The starting design is a nanobody modelled against a fatty acid-binding protein from the mite Lepidoglyphus destructor. Its CDR3 reaches in between the target's helices and strands, while CDR1 and CDR2 rest against the outer helical surface and a neighbouring loop.

Target sequence: MANIAGQYKLDKSENFDQFLDKLGVGFLVKTAAKTVKPTLEVAVDGDTYIFRSLSTFKNTEIKFKLGEEFEEDRADGKRVKTVIVKDGDNKFVQTQYGDKEVKVVREFKGDEVEVTASVDGVTSVRPYKRA

Starting nanobody: QVQLQESGGGLVQAGGSLRLSCAASGITVSDYFSAWYRQTPGKQRERIAIIGPNGITEYVDSVKGRFTISRDDAKNTMYLQMNSLIPEDTAVYYCNLMAVLEINAVTFWGRGTQVTVSS

Numbering runs sequentially along each chain and follows no antibody scheme. In CDR3, L101 lies along target V36, P38 and S53 to S55, E102 pairs with target R126, and I103 meets target F16 and F19. Further out, the binder's Y32 hydrogen-bonds to target K58, and its E58 to the backbone of target F27 and L28. All structures and outcomes here are computed, and none has been checked by experiment.

## Mutant 1

T to S at position 57 with T to G at position 107 decreases predicted affinity. Binder residue 57 only grazes target L28 to begin with. At 107, glycine keeps the backbone hydrogen bond to target D73 but gives up threonine's side-chain bond and packing there, which is the likelier cost. The starting design remains the parent.

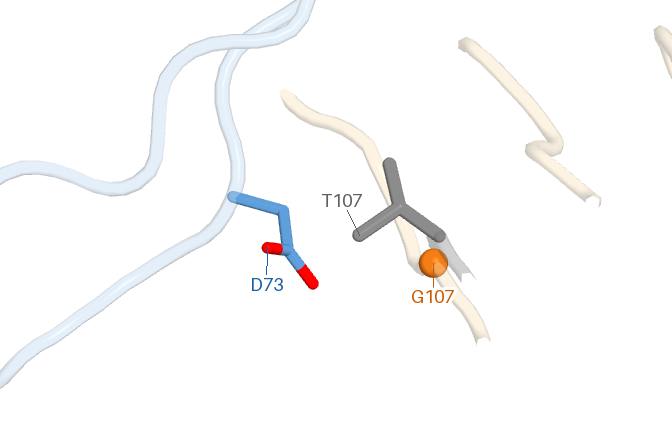
T to G at position 107 beside target D73, with the old side chain gray, the new one orange and target residues blue. Dashes in these pictures mark polar contacts in a single prediction; the description keeps to bonds found in a majority of the models.

## Mutant 2

Changing T to V at position 57 and V to L at position 100 has a strongly negative predicted effect. Binder V57 stays peripheral, and L100 adds target A33 to its contacts with V29 and A75. Nearby, the binder's L101 leaves target V36 and L54 for T60. The larger leucine may displace the loop, though the contacts hardly explain so large a drop.

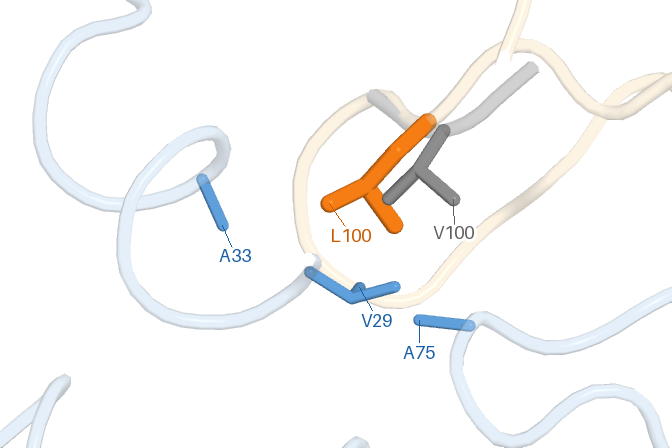
V to L at position 100, with target V29, A33 and A75.

## Mutant 3

This mutant combines D to I at position 31, F to M at position 33, G to Y at position 52 and A to W at position 99, and it underperforms in silico. Binder I31 keeps target F57, Y52 settles on target L28, and W99 covers target F57 and K58. However, M33 retains only target V29, and the binder's R47 and E58 lose hydrogen bonds to the backbone of target V25 and F27. The added bulk may unseat this edge of the interface.

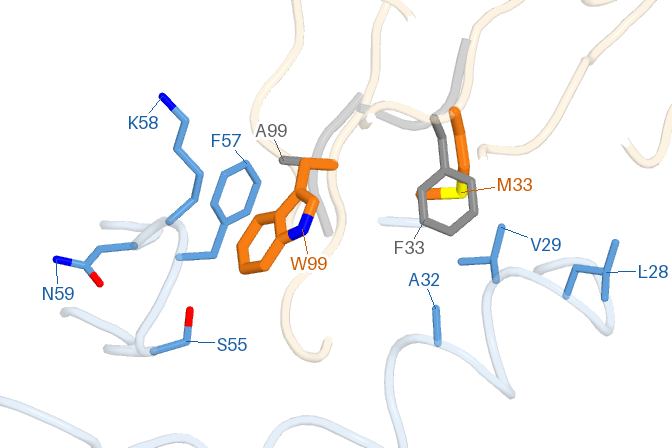
A to W at position 99 and F to M at position 33, near target L28, V29, A32, F57 and K58.

## Mutant 4

With I to L at position 50, L to W at position 101, E to Y at position 102 and A to Q at position 105, predicted affinity decreases sharply. No reliable binding mode emerges, so the new contacts cannot be read. The CDR3 substitutions all enlarge residues already lying against the target, making crowding a reasonable guess.

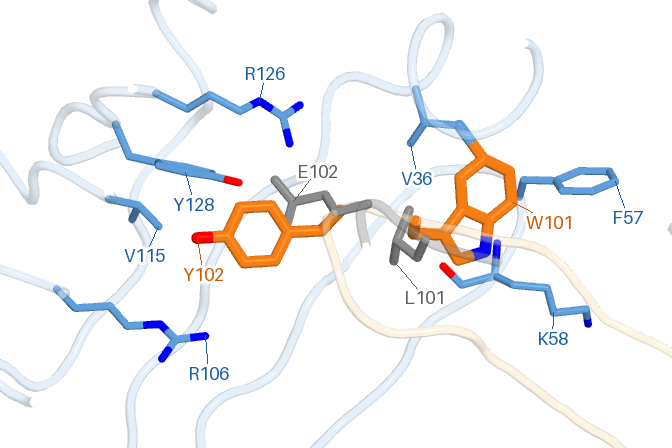
L to W at position 101 and E to Y at position 102, near target V36, F57, K58, R126 and Y128.

## Mutant 5

I to E at position 103, on its own, underperforms badly in silico. Glutamate keeps target F19 and the backbone bond to target A75, and even gains target V104 and a salt bridge to target R106, but it loses target F16. Burying a carboxylate among hydrophobic side chains probably costs more in desolvation than the ion pair repays.

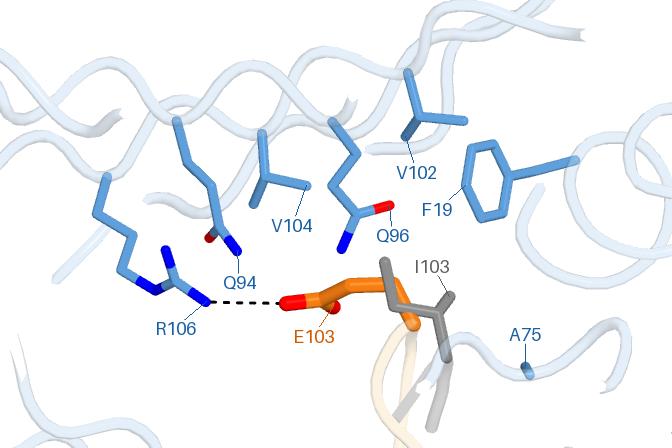
I to E at position 103, with target F19, A75, V104 and R106.

## Mutant 6

For E to G at position 102, the predicted effect is positive. The binder surrenders its salt bridge to target R126, its hydrogen bond to Y128 and its packing on P38, and glycine merely brushes its surroundings. Meanwhile, binder L101 shifts from target V36 and P38 toward K58 and T60, and binder Y32 gains target F57. The long glutamate may have kept the loop from settling. This mutant becomes the parent.

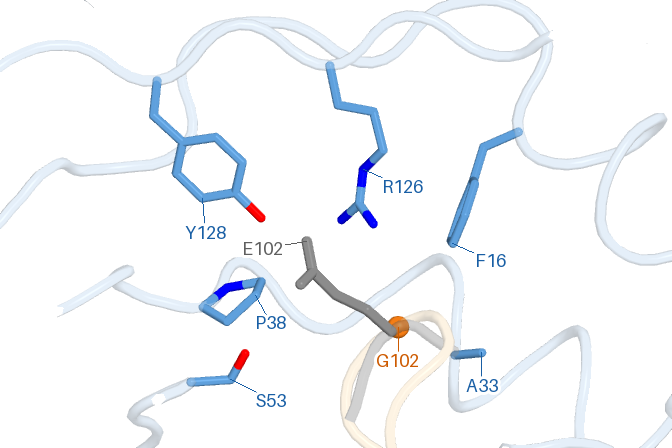
E to G at position 102, with target P38, R126 and Y128.

## Mutant 7

Here we have F to Y at position 33, G to W at position 52, E to I at position 58 and L to F at position 101. Predicted affinity decreases steeply, and the complex cannot be placed with confidence. Isoleucine cannot make binder E58's hydrogen bonds to the target backbone, and tryptophan may crowd target L28, but no single substitution can be blamed.

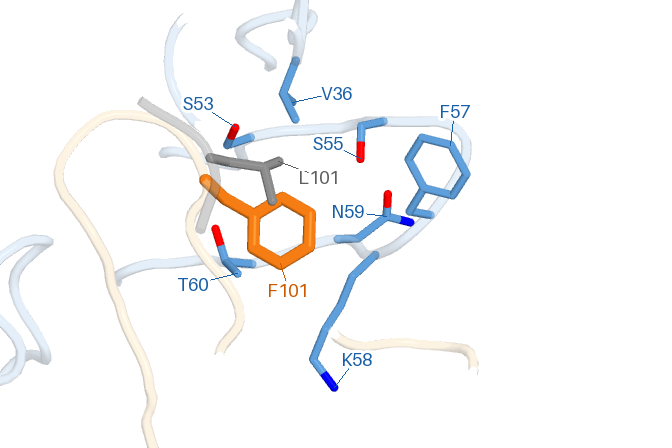
L to F at position 101, near target S53, S55, K58 and T60.

## Mutant 8

N to D at position 104 together with A to V at position 105 outperforms the parent in silico. Binder D104 keeps the hydrogen bond to target S53 and now packs there instead of on T60. Binder V105 extends its contact from target D73 and R74 to A75, and framework Y37 reaches target G77. Snugger packing may outweigh the lost hydrogen bonds from binder Y32 and I103 to target K58 and A75. Both substitutions carry forward, their shares unresolved.

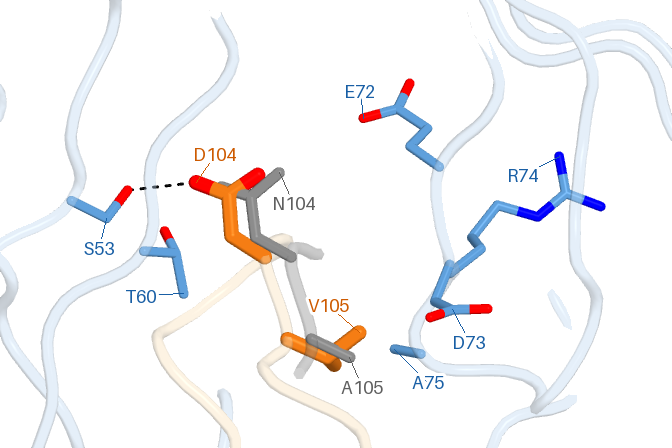
A to V at position 105 and N to D at position 104, with target S53, T60, D73, R74 and A75.

## Mutant 9

Predicted affinity increases with F to L at position 33, L to F at position 101, I to F at position 103 and V to L at position 106. Binder F101 adds target P38, N59 and T60 to S53, S55 and K58. Binder F103 reaches beyond target F16 and F19 to Q96, V102 and V104. The binder's L33 trades target L28 and A32 for V29, while its L106 stays on target K58 and T60. The rings plausibly fill the cavity better, though neither is tested alone, and the whole set enters the parent.

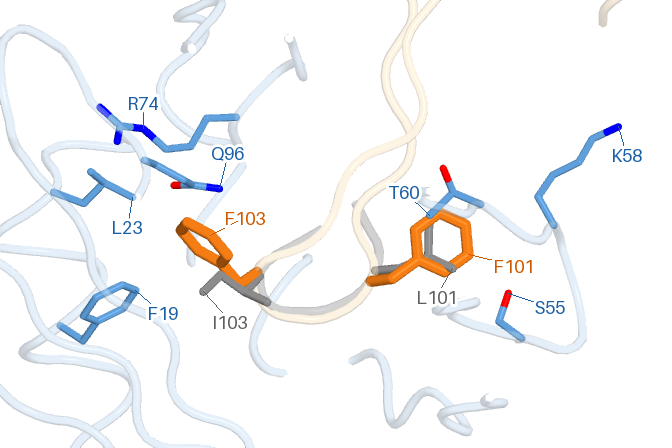
L to F at position 101 and I to F at position 103, near target F19, S55, K58, T60 and Q96.

## Mutant 10

The predicted effect of E to N at position 58 is strongly negative. Glutamate accepts hydrogen bonds from the backbone of target F27 and L28, at the start of a helix, where exposed amides suit a negative charge. The shorter, neutral asparagine holds no lasting contact. The nanobody shifts, and its L33, R47 and I50 lose target V29, V25 and L28 respectively, suggesting that E58 anchors this whole edge.

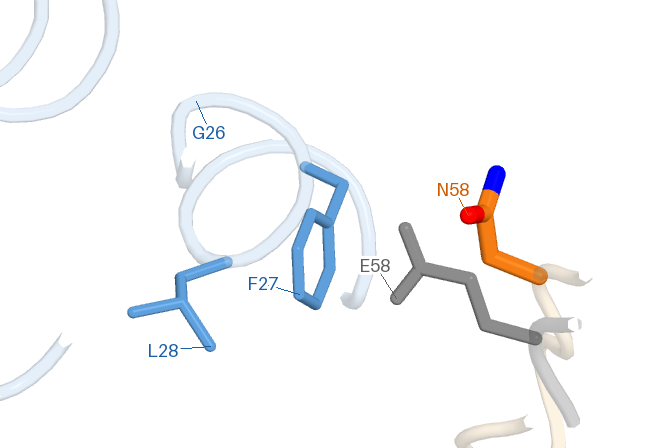
E to N at position 58, with target G26, F27 and L28.

## Mutant 11

Y to D at position 32 greatly decreases predicted affinity and leaves no trustworthy pose. In the parent, this tyrosine packs on target F57. A small, charged aspartate is presumably a poor partner for that ring, although a change in CDR1 shape could also contribute.

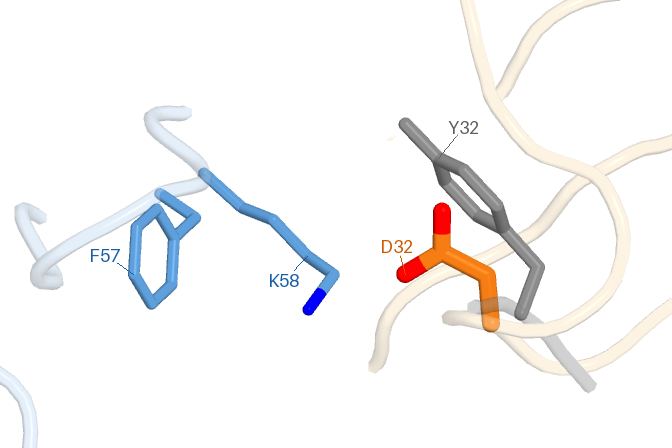
Y to D at position 32, with target F57 and K58.

## Mutant 12

With F to M at position 103, predicted affinity is essentially unchanged. Methionine keeps target F16, F19 and V104, exchanging Q96 and V102 for A117. Hydrophobic volume seems to matter more here than aromaticity. The parent keeps phenylalanine.

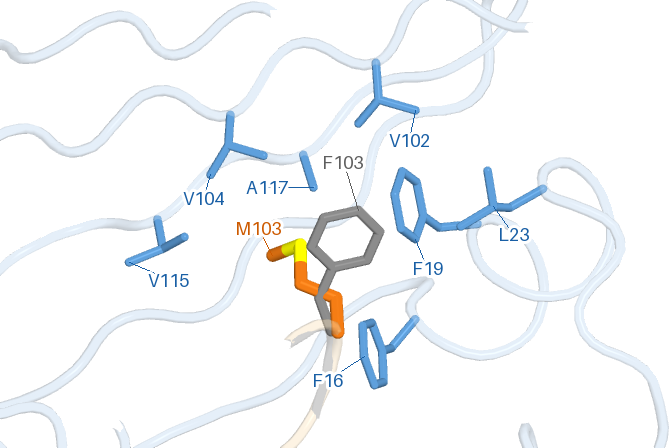
F to M at position 103, with target F16, F19, V102, V104 and A117.

## Mutant 13

Combining G to Y at position 52, T to V at position 57, V to F at position 100 and F to S at position 101 gives a mutant that underperforms severely in silico. Its placement is too uncertain to interpret. Serine removes the ring lying along the target's strands, while phenylalanine at 100 may not fit against target A32 and A33. Either could matter, as could the CDR2 substitutions.

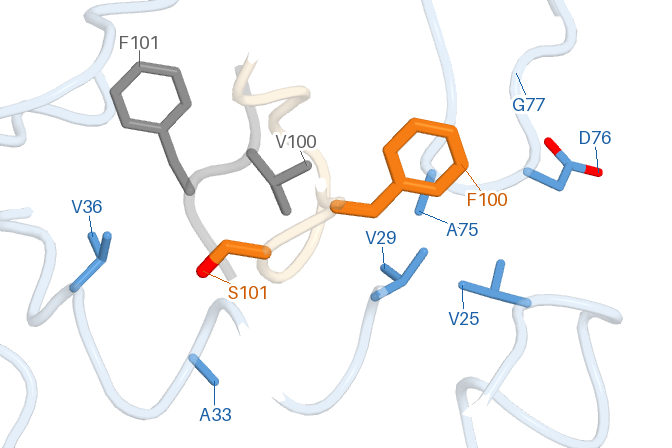
V to F at position 100 and F to S at position 101, near target V29, A33, V36 and A75.

## Mutant 14

After F to N at position 103, predicted affinity decreases drastically, and no dependable complex forms in the model. Asparagine offers a small polar amide where the ring packed on target F16, F19 and V104. Taken with glutamate and methionine, this suggests that the pocket disfavors polar groups even when they are uncharged.

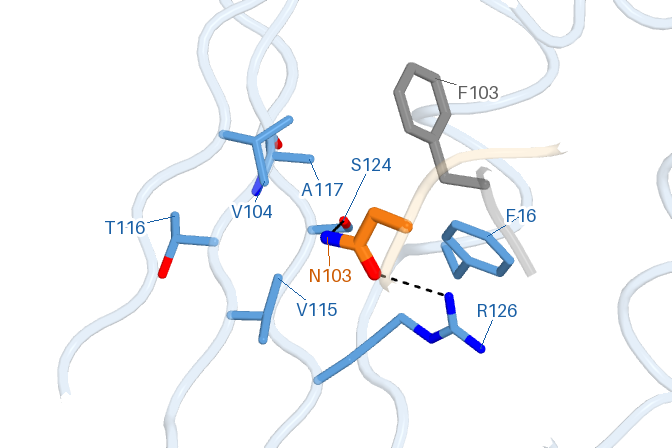
F to N at position 103, near target F16, V104, A117 and R126.

## Mutant 15

V to Y at position 105 has a negative predicted effect. Tyrosine keeps target R74 and A75 but loses D73, along with the backbone hydrogen bond to target T60. Binder F103 also slips from target V104 toward R126. The ring is probably too large to let the loop lie as it does with valine.

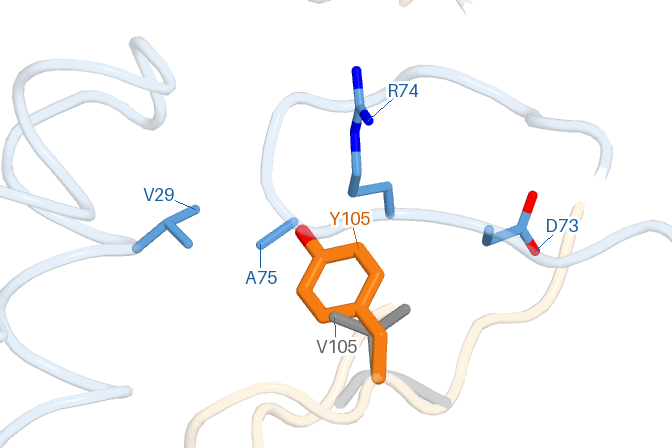
V to Y at position 105, with target D73, R74 and A75.

## Mutant 16

A mutant carrying D to L at position 31, F to W at position 101, G to K at position 102 and L to Y at position 106 underperforms by a wide margin in silico. There is no credible pose to inspect. Binder residues 101 and 106 both border target K58 and T60, so enlarging them together may overfill that space, and lysine would bring positive charge near target R126. These remain guesses.

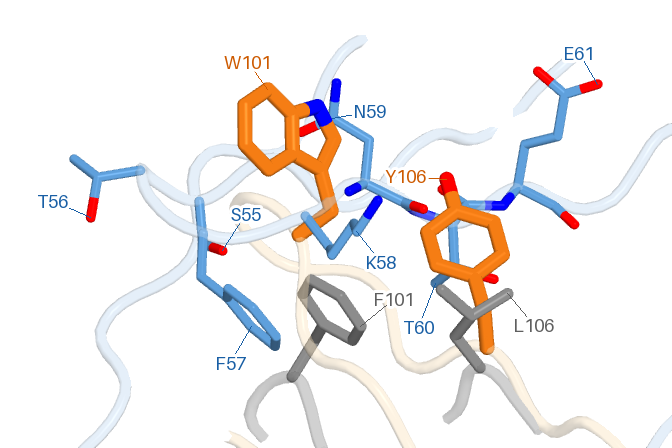
F to W at position 101 and L to Y at position 106, laid onto the parent's pose near target S55, K58 and T60.

## Mutant 17

The predicted effect of G to D at position 102 is about neutral. Aspartate packs on target P38 and hydrogen-bonds to Y128, as the original glutamate did, without the salt bridge to R126. Since this shorter acid matches glycine, glutamate's drawback was probably its length more than its charge. Glycine stays in the parent.

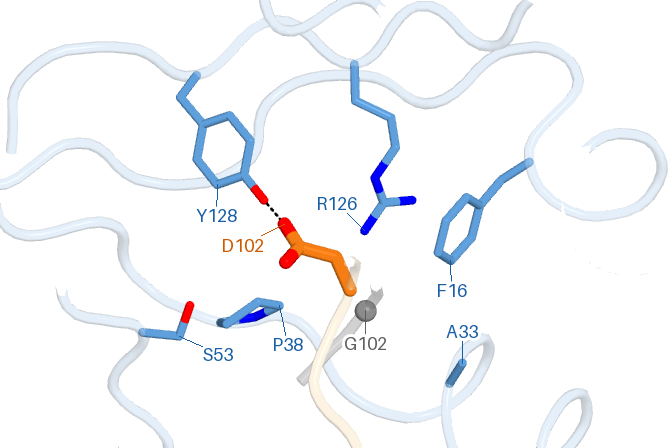
G to D at position 102, with target P38, R126 and Y128.

## Mutant 18

G to R at position 52, A to Y at position 99, F to I at position 101 and F to I at position 103 together decrease predicted affinity. Binder R52 gains target L28, and Y99 hydrogen-bonds to target S55. Deeper in, binder I101 picks up target V36 but loses S55 and K58, I103 loses target Q96 and V102, and V105 and L106 let go of target T60. The gains at the rim apparently do not repay looser packing inside.

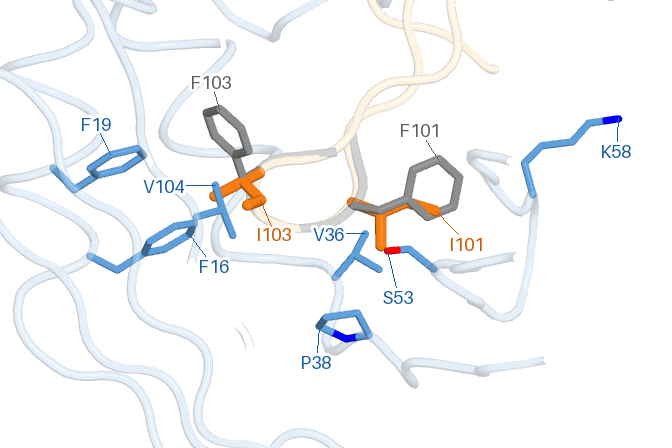
F to I at positions 101 and 103, with target F16, F19, V36, P38, K58 and V104.

## The resulting design

The best design overall is mutant 9, which differs from the start at L33, F101, G102, F103, D104, V105 and L106. It far outperforms the start in silico, with a confidently modelled interface.

Final nanobody: QVQLQESGGGLVQAGGSLRLSCAASGITVSDYLSAWYRQTPGKQRERIAIIGPNGITEYVDSVKGRFTISRDDAKNTMYLQMNSLIPEDTAVYYCNLMAVFGFDVLTFWGRGTQVTVSS

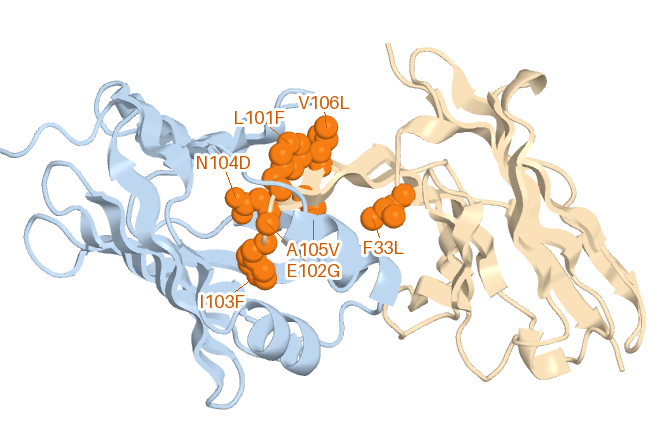
The whole final complex, with the target pale blue, the binder pale orange and side chains that differ from the start as orange spheres.

The predictions favor a CDR3 that fills the target's cavity without crowding it. Binder position 103 wants a large hydrophobic side chain, phenylalanine or methionine, against target F16, F19 and V104. Phenylalanine at 101 suits the surface from target S53 to T60, though it was only tested alongside other substitutions. Position 102 does best with glycine or aspartate, and 105 with a compact residue such as valine. The binder's D104 and T107 supply hydrogen bonds to target S53 and D73.

At the rim, the models favor keeping binder E58 on the backbone of target F27 and L28, and binder Y32 against target F57. They argue against polar residues at 103, tyrosine at 105, and introducing several bulky side chains at once. A salt bridge inside the cavity is no guarantee of higher predicted affinity, and fit appears to count for more.